# Side-chain swaps in a minibinder against a ComF family protein

The starting design is a 65-residue, three-helix minibinder that rests its second and third helices against a largely helical face of a ComF family protein. The structures described here are computed, as is every verdict on whether a swap helps, harms or maintains binding; none is measured.

Target: MPTARCARCDRPFVSPVATTYSPRHMCPPCTQHPPSYTRAWTLYPYTPPLQDAIRLLKYEGKVSLATPLAKLMINSLPRLEAIDLIIPVPLHHERLCQREFNQALLLADQIGRHLNISLSYSNLVRTASTPPQTSLSRKSRLKNLRHAFVVRHPAQLTNKRILLIDDVFTTGTTVNECAKALRRSGSADVFVITLARTLDQNLIPDRTQSPAPYPLFNH

Starting binder: SKEALLRAVEEYGEAGLDEAVERDAEEFVEAMADSPKYRGNKEALRRELRRLLREIYRELLAADQ

Predicted structure:
């Protein structure tokens, strides 16, 4: 049975023509530039009312939403084999200064308890200053992300199969840079699960609103 | 949990599904209803959450086959 989703980044295939002629394994961006993570699962589309719940957790501090949101993730978990460690995507530096919690950590904690898998929340960190301006090009934004993630204790990651947790998958750049840092530290596999995924422009009829690919400096 | 949902549906059928949807929807409503978008629109919020959760749970039940 053909799959309607990319085998690497979980992007849904958009048109009947694309699904007819395209291999079901990997989307063109993943084929051209394979990400460093082994596989991602993006569980739900980033649309209301789920989008509203995620935004309330992220931006309004409604931490009681972490539990029902984590239950949605737990209910839809893919088969996972031999995961040694769960790691939440660390907060952007500016958000850490603005609030006292990481929504990815809140979700990862509940998933780890459900799976009986150890949570590591202090080894992979998002360091460093925020030197770039908001008008930066895509290349400059990627360059800034490439050095933003550091592993403090690489020996703890050697040969580990890691489950990386985040709330929303946009371009996948953040989880890819996390995966690069983890694999450079000697991890075996890095799997990604996100609660939601932003829709591609091709999936949004007449609307020209882009997903919020630059969420961090204004929030 | 998925196991609790499966058990409820095995024992009570559609009523088990409806109860799980209603219970889980109220957990979201409790946290979301006083937000600017949903203030004064609590029942609309419930309807959207029930629709979302029912869709999710029916897919989860079908995949268990």

On binder helix 2, F28, A31 and M32 cover a hydrophobic patch formed by target A53, L56, L65, P68, L69 and L72, while binder E27 pairs with target K71. In the following loop, K37 and Y38 hold target D52. Helix 3 lies over target P49 and Y44. All swaps are in the binder, and each variant is compared with the current lead, initially this design.

## F28W, D34T, L52E

Q: Is predicted binding preserved, improved or reduced following F28W, D34T and L52E?

A: Greatly reduced, so the starting design stays. Binder F28 normally sits among target A53, P68, L69 and L72, and binder L52 rests on target P49. The variant cannot be placed reliably. Tryptophan may crowd the patch, and glutamate may put a charge against a nonpolar ring.

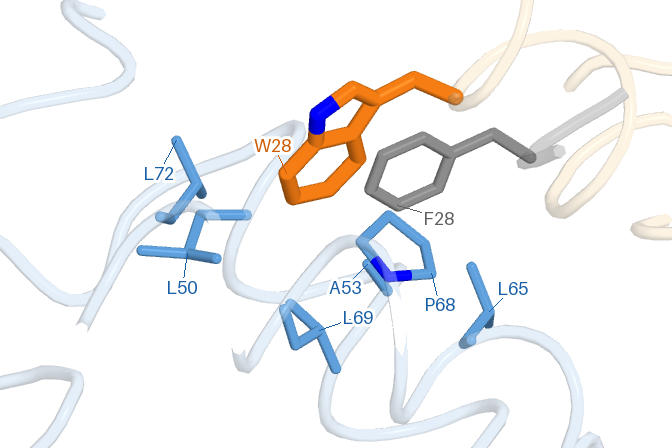
F28W beside target A53, P68, L69 and L72, with the old side chain gray, the new one orange and target residues blue. Only one of the repeated predictions is pictured each time, with dashes for its possible hydrogen bonds; only those that persist from model to model count as bonds in the text.

## A15P, L52F, E55R

Q: Could A15P, L52F and E55R weaken the interaction with the target?

A: Unlikely; they are predicted to strengthen it, and this variant becomes the current lead. The binder shifts, and F52 reaches target L50 as well as P49. Neither position 15 nor 55 makes a lasting contact, so the broader hydrophobic ring is a plausible cause, though it is not tested alone.

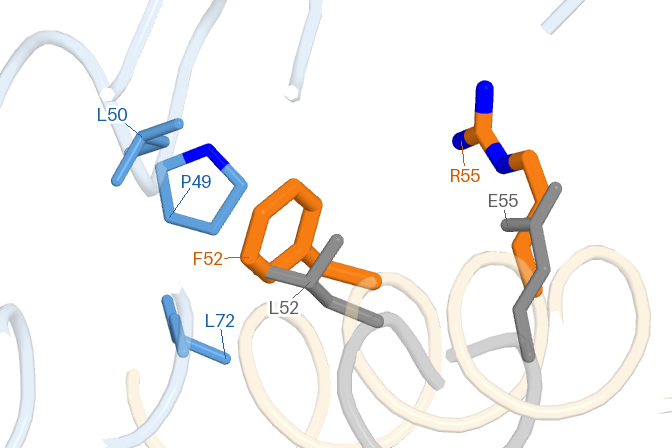
L52F and E55R with target P49, L50 and L72.

## M32W, F52L, E59V, L60Q

Q: What is the predicted effect of M32W, F52L, E59V and L60Q on complex formation?

A: It is predicted to be strongly disfavoured, and the swaps are dropped. No dependable arrangement emerges. Tryptophan may not fit where flexible binder M32 lies among target D52, A53, L56 and L65. The variant also gives up the ring at binder position 52 and the leucine touching target S76.

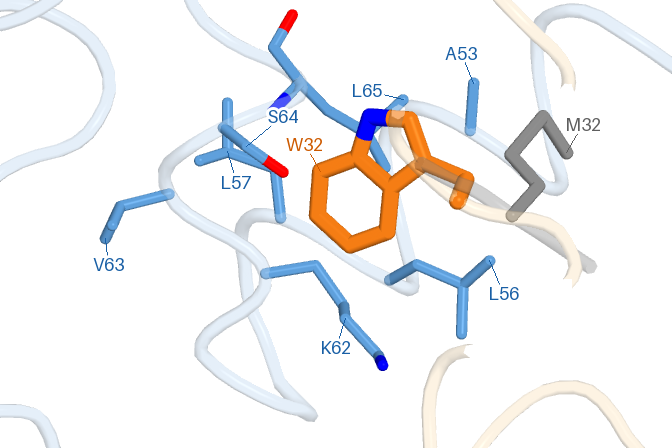
M32W overlaid on the earlier pose, near target A53, L56 and L65.

## P15A, S35G, Y38F, E59P

Q: If you try P15A, S35G, Y38F and E59P, what do you anticipate for binding?

A: A steep predicted decline, so the current lead stands. Binder position 38 trades its hydrogen bond to target D52 for contact with target F217, and binder G35 loses touch with target L56. Glycine may loosen the loop, while proline may distort helix 3.

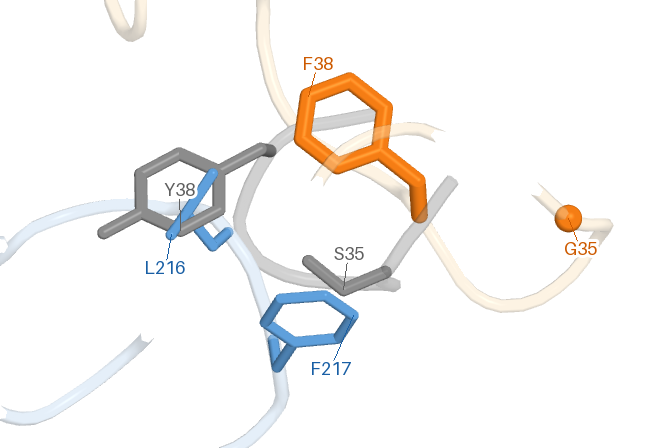
Y38F and S35G near target L216 and F217, with the old binder overlaid on the new pose.

## S1R, E27K, S35D

Q: Do S1R, E27K and S35D preserve, improve or reduce binding?

A: They sharply reduce modelled binding and are discarded. Binder E27 forms a salt bridge with target K71, whereas K27 puts two positive charges together. Binder D35 still touches target L56 but lies near negatively charged target E60. These repulsions probably outweigh the new contacts from binder R1 and D24 to target K71.

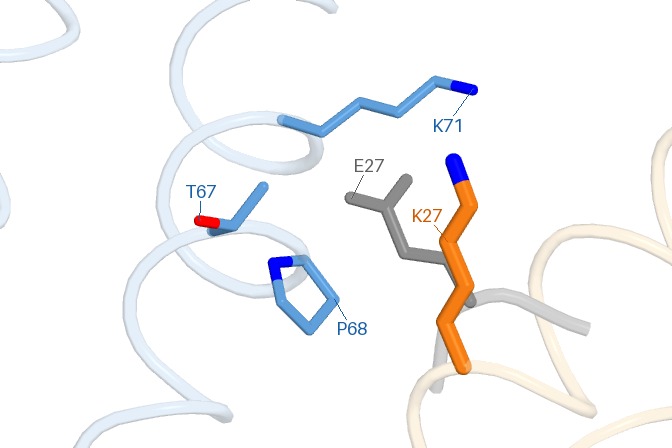
E27K beside target T67, P68 and K71.

## A31N, Y38R, L53V

Q: Could A31N, Y38R and L53V weaken the interaction?

A: Yes, a large loss is predicted, and the current lead is unchanged. Without a trustworthy model of the complex, the reasons are tentative. Asparagine brings a polar group to where binder A31 meets target L65. Arginine could in principle pair with target D52, but may not replace the packing of binder Y38.

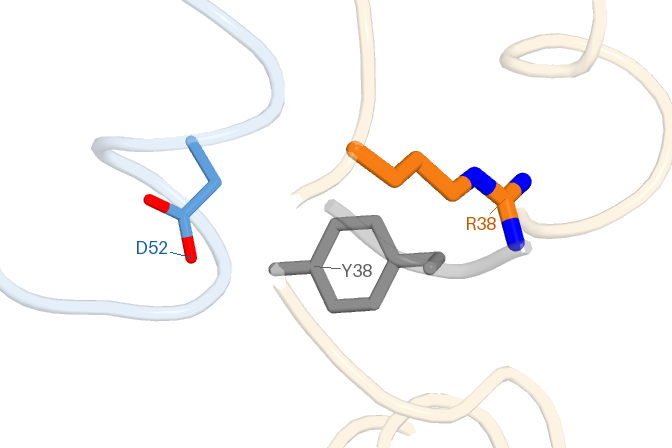
Y38R overlaid on the earlier pose, beside target D52.

## E27Y, S35I, L49Y

Q: How are E27Y, S35I and L49Y predicted to affect complex formation?

A: It is expected to be heavily disfavoured, so none is kept. The binder's position is uncertain, but tyrosine cannot supply the charge that binder E27 offers target K71. Larger side chains may also crowd the places where binder S35 meets target L56 and binder L49 meets target P49.

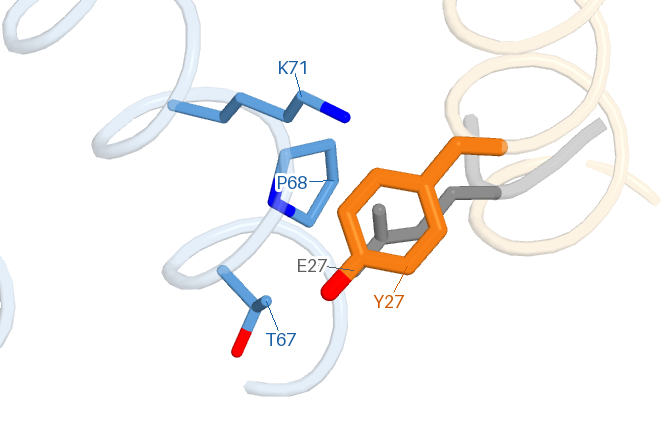
E27Y with target T67, P68 and K71.

## E27D, A31K, K37L

Q: What do you anticipate for binding with E27D, A31K and K37L?

A: A large computed decline, and the variant is set aside. Its contacts cannot be established. Binder L37 lacks the charge to pair with target D52, the shorter binder D27 may struggle to reach target K71, and lysine introduces charge near target L65.

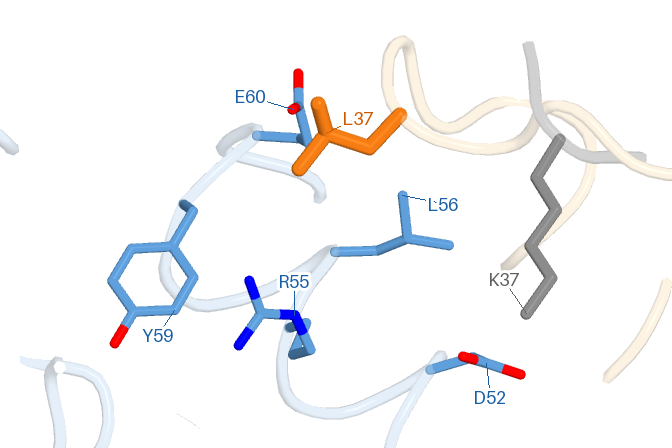
K37L overlaid on the earlier pose, near target D52, R55 and L56.

## E27D, M32K, F52L, Y57R

Q: Is binding preserved, improved or reduced following E27D, M32K, F52L and Y57R?

A: It is predicted to be much reduced, leaving the current lead in place. The binder finds no convincing seat. Replacing its M32 with lysine may bury a charge against target A53, L56 and L65, and F52L may sacrifice the contact with target L50.

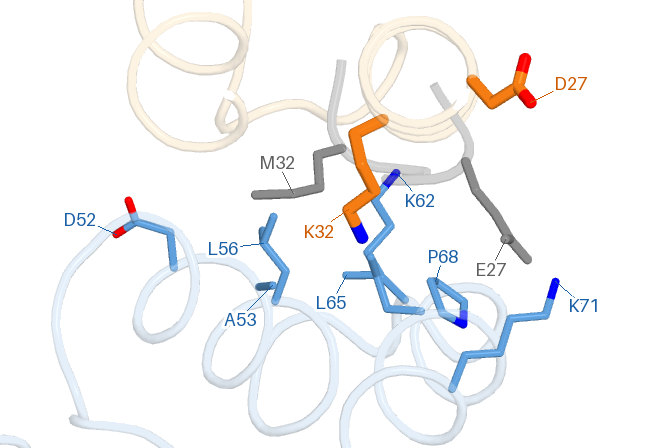
M32K and E27D overlaid on the earlier pose, with target A53, L56, L65 and K71.

## K2R, E48N, E59Q

Q: Could K2R, E48N and E59Q loosen the binder's hold?

A: Unlikely; predicted binding stays similar, and the swaps are not carried forward. In a shifted pose, binder R2 hydrogen-bonds to target N75 and binder A31 gains target S64. Meanwhile binder N48 only grazes target P49, and binder Q59 loses a faint contact with target M1. These peripheral changes may cancel or simply matter little.

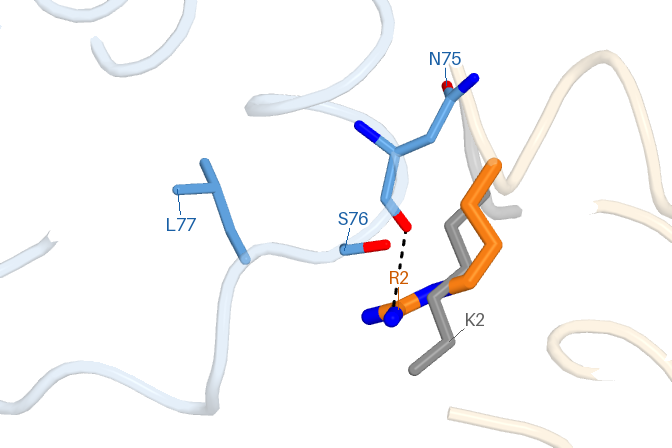
K2R beside target N75, S76 and L77.

## F28I, D34Q, K37H, F52W

Q: What outcome do you predict for complex formation after F28I, D34Q, K37H and F52W?

A: It is predicted to be disfavoured, so the current lead holds. Of the patch that binder F28 covers, I28 keeps only target P68. Binder H37 touches target Y59 in place of the salt bridge to target D52, and binder M32 loses target L65 as the pose shifts. Binder W52 adds target Y44 and L72, apparently too little to compensate.

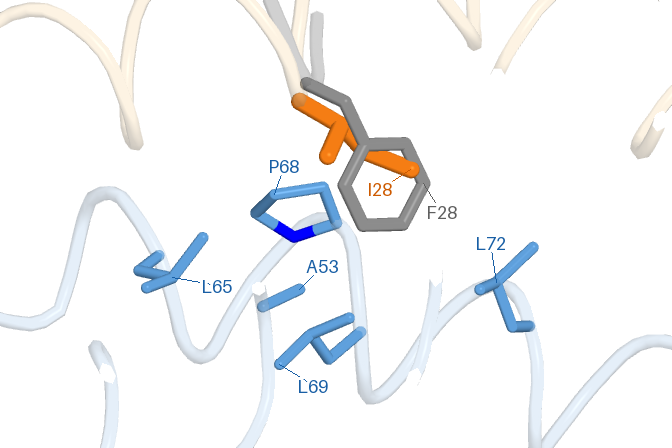
F28I with target A53, L65, P68, L69 and L72.

## M32N, F52I, E59F

Q: If you try M32N, F52I and E59F, what happens to binding?

A: A decline is expected, and the swaps are left behind. The binder docks differently: its N32 moves to target P45, its I52 takes over target L65, P68, L69 and L72, and its F59 meets target L56 and K62. Losing the nonpolar methionine may remove an anchor for the earlier orientation.

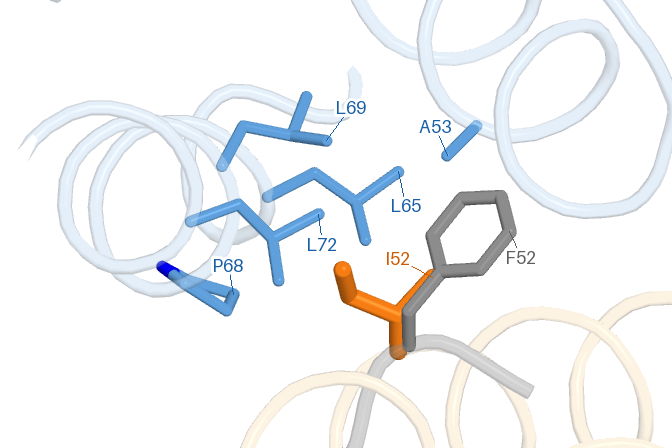
F52I near target L65, P68, L69 and L72, with the old binder overlaid on the new pose.

## A20S, A31L, N41K, E48S

Q: Is binding preserved, improved or reduced with A20S, A31L, N41K and E48S?

A: Predicted binding improves, and this variant becomes the current lead. Binder A31 touches only target L65, whereas L31, in a shifted pose, also reaches target K62, S64 and P68. Binder S20 and K41 make no stable contact, and binder S48 just brushes target P49. The wider packing may help, but the swaps are not separated.

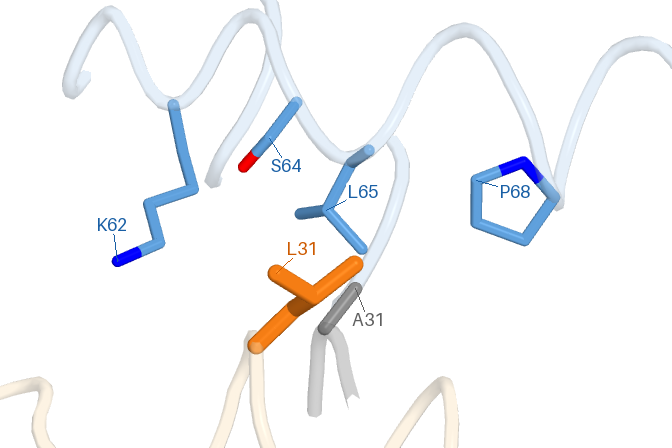
A31L beside target K62, S64, L65 and P68.

## L31A, Y38F, S48E

Q: Could L31A, Y38F and S48E weaken the interaction?

A: Unlikely; it is predicted to stay about the same, and the current lead is retained. Binder A31 keeps only target L65, and binder F38 rests on target D52 without a hydrogen bond. Binder E48 regains target P49 but approaches the like charge of target D52, while binder S35 gains a hydrogen bond to target E60. The contacts do not fully explain the tie, which suggests that neither the leucine nor the tyrosine hydroxyl is essential.

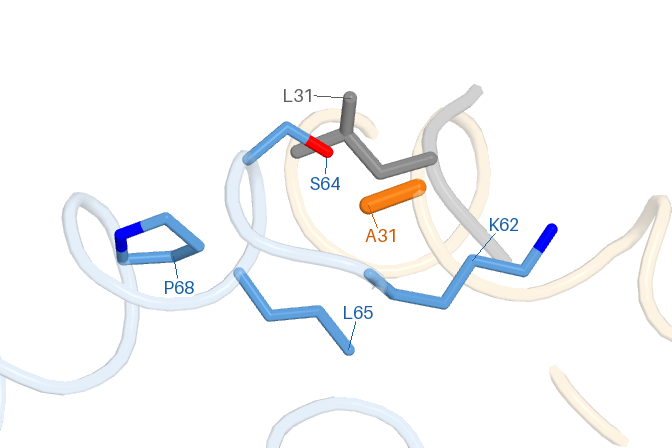
L31A beside target K62, S64, L65 and P68.

## M32F, S48T, R55L

Q: What do you predict for complex formation with M32F, S48T and R55L?

A: It is computed to be strongly disfavoured, and the swaps are not adopted. No reliable placement is found. Binder S48 and R55 only skim the target, so suspicion falls on M32F: though hydrophobic, a rigid ring may not fit where methionine bends among target D52, A53, L56 and L65.

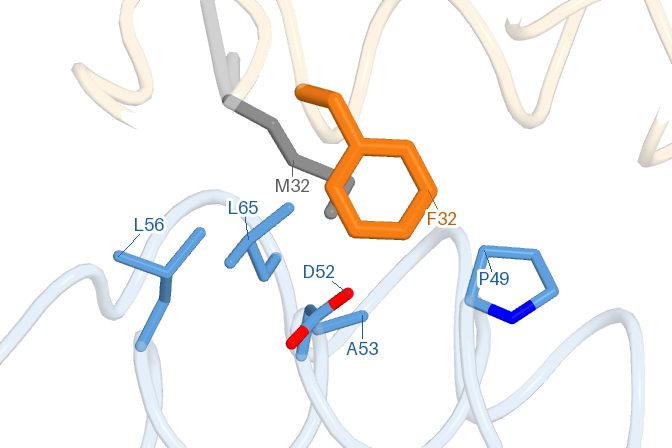
M32F overlaid on the earlier pose, near target D52, A53, L56 and L65.

## What the target wants from a binder

The best design overall carries A15P, A20S, A31L, N41K, E48S, L52F and E55R. It is predicted to bind far better than the start, with a confidently modelled interface.

Final binder: SKEALLRAVEEYGEPGLDESVERDAEEFVELMADSPKYRGKKEALRRSLRRFLRRIYRELLAADQ

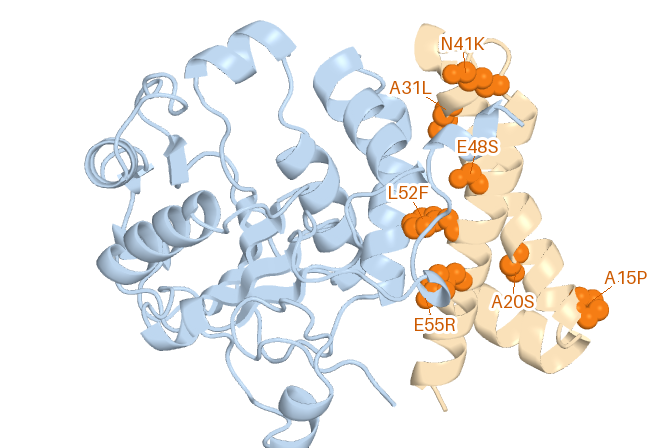
The final complex, with the target pale blue, the binder pale orange and side chains that differ from the start as orange spheres.

The predictions favour a hydrophobic centre on binder helix 2: phenylalanine at 28 against target L65, P68, L69 and L72, and flexible methionine at 32 against target A53, L56 and L65. Leucine at binder position 31 broadens the contact, though alanine can serve. On helix 3, F52 covers target P49 and L50.

Around this centre they favour complementary charges, with binder D24 and E27 facing target K71, binder D34 facing target K62, and binder K37 facing target D52. An aromatic ring at binder position 38 rests on that same aspartate. Binder positions 2 and 48 appear more tolerant.

Because the swaps come in groups, lessons about single positions remain inferences. With that caution, the predictions argue against resizing binder F28, putting rings or polar groups at 32, making 31 polar, placing proline in helix 3, or removing or reversing the charges that meet target K71 and D52.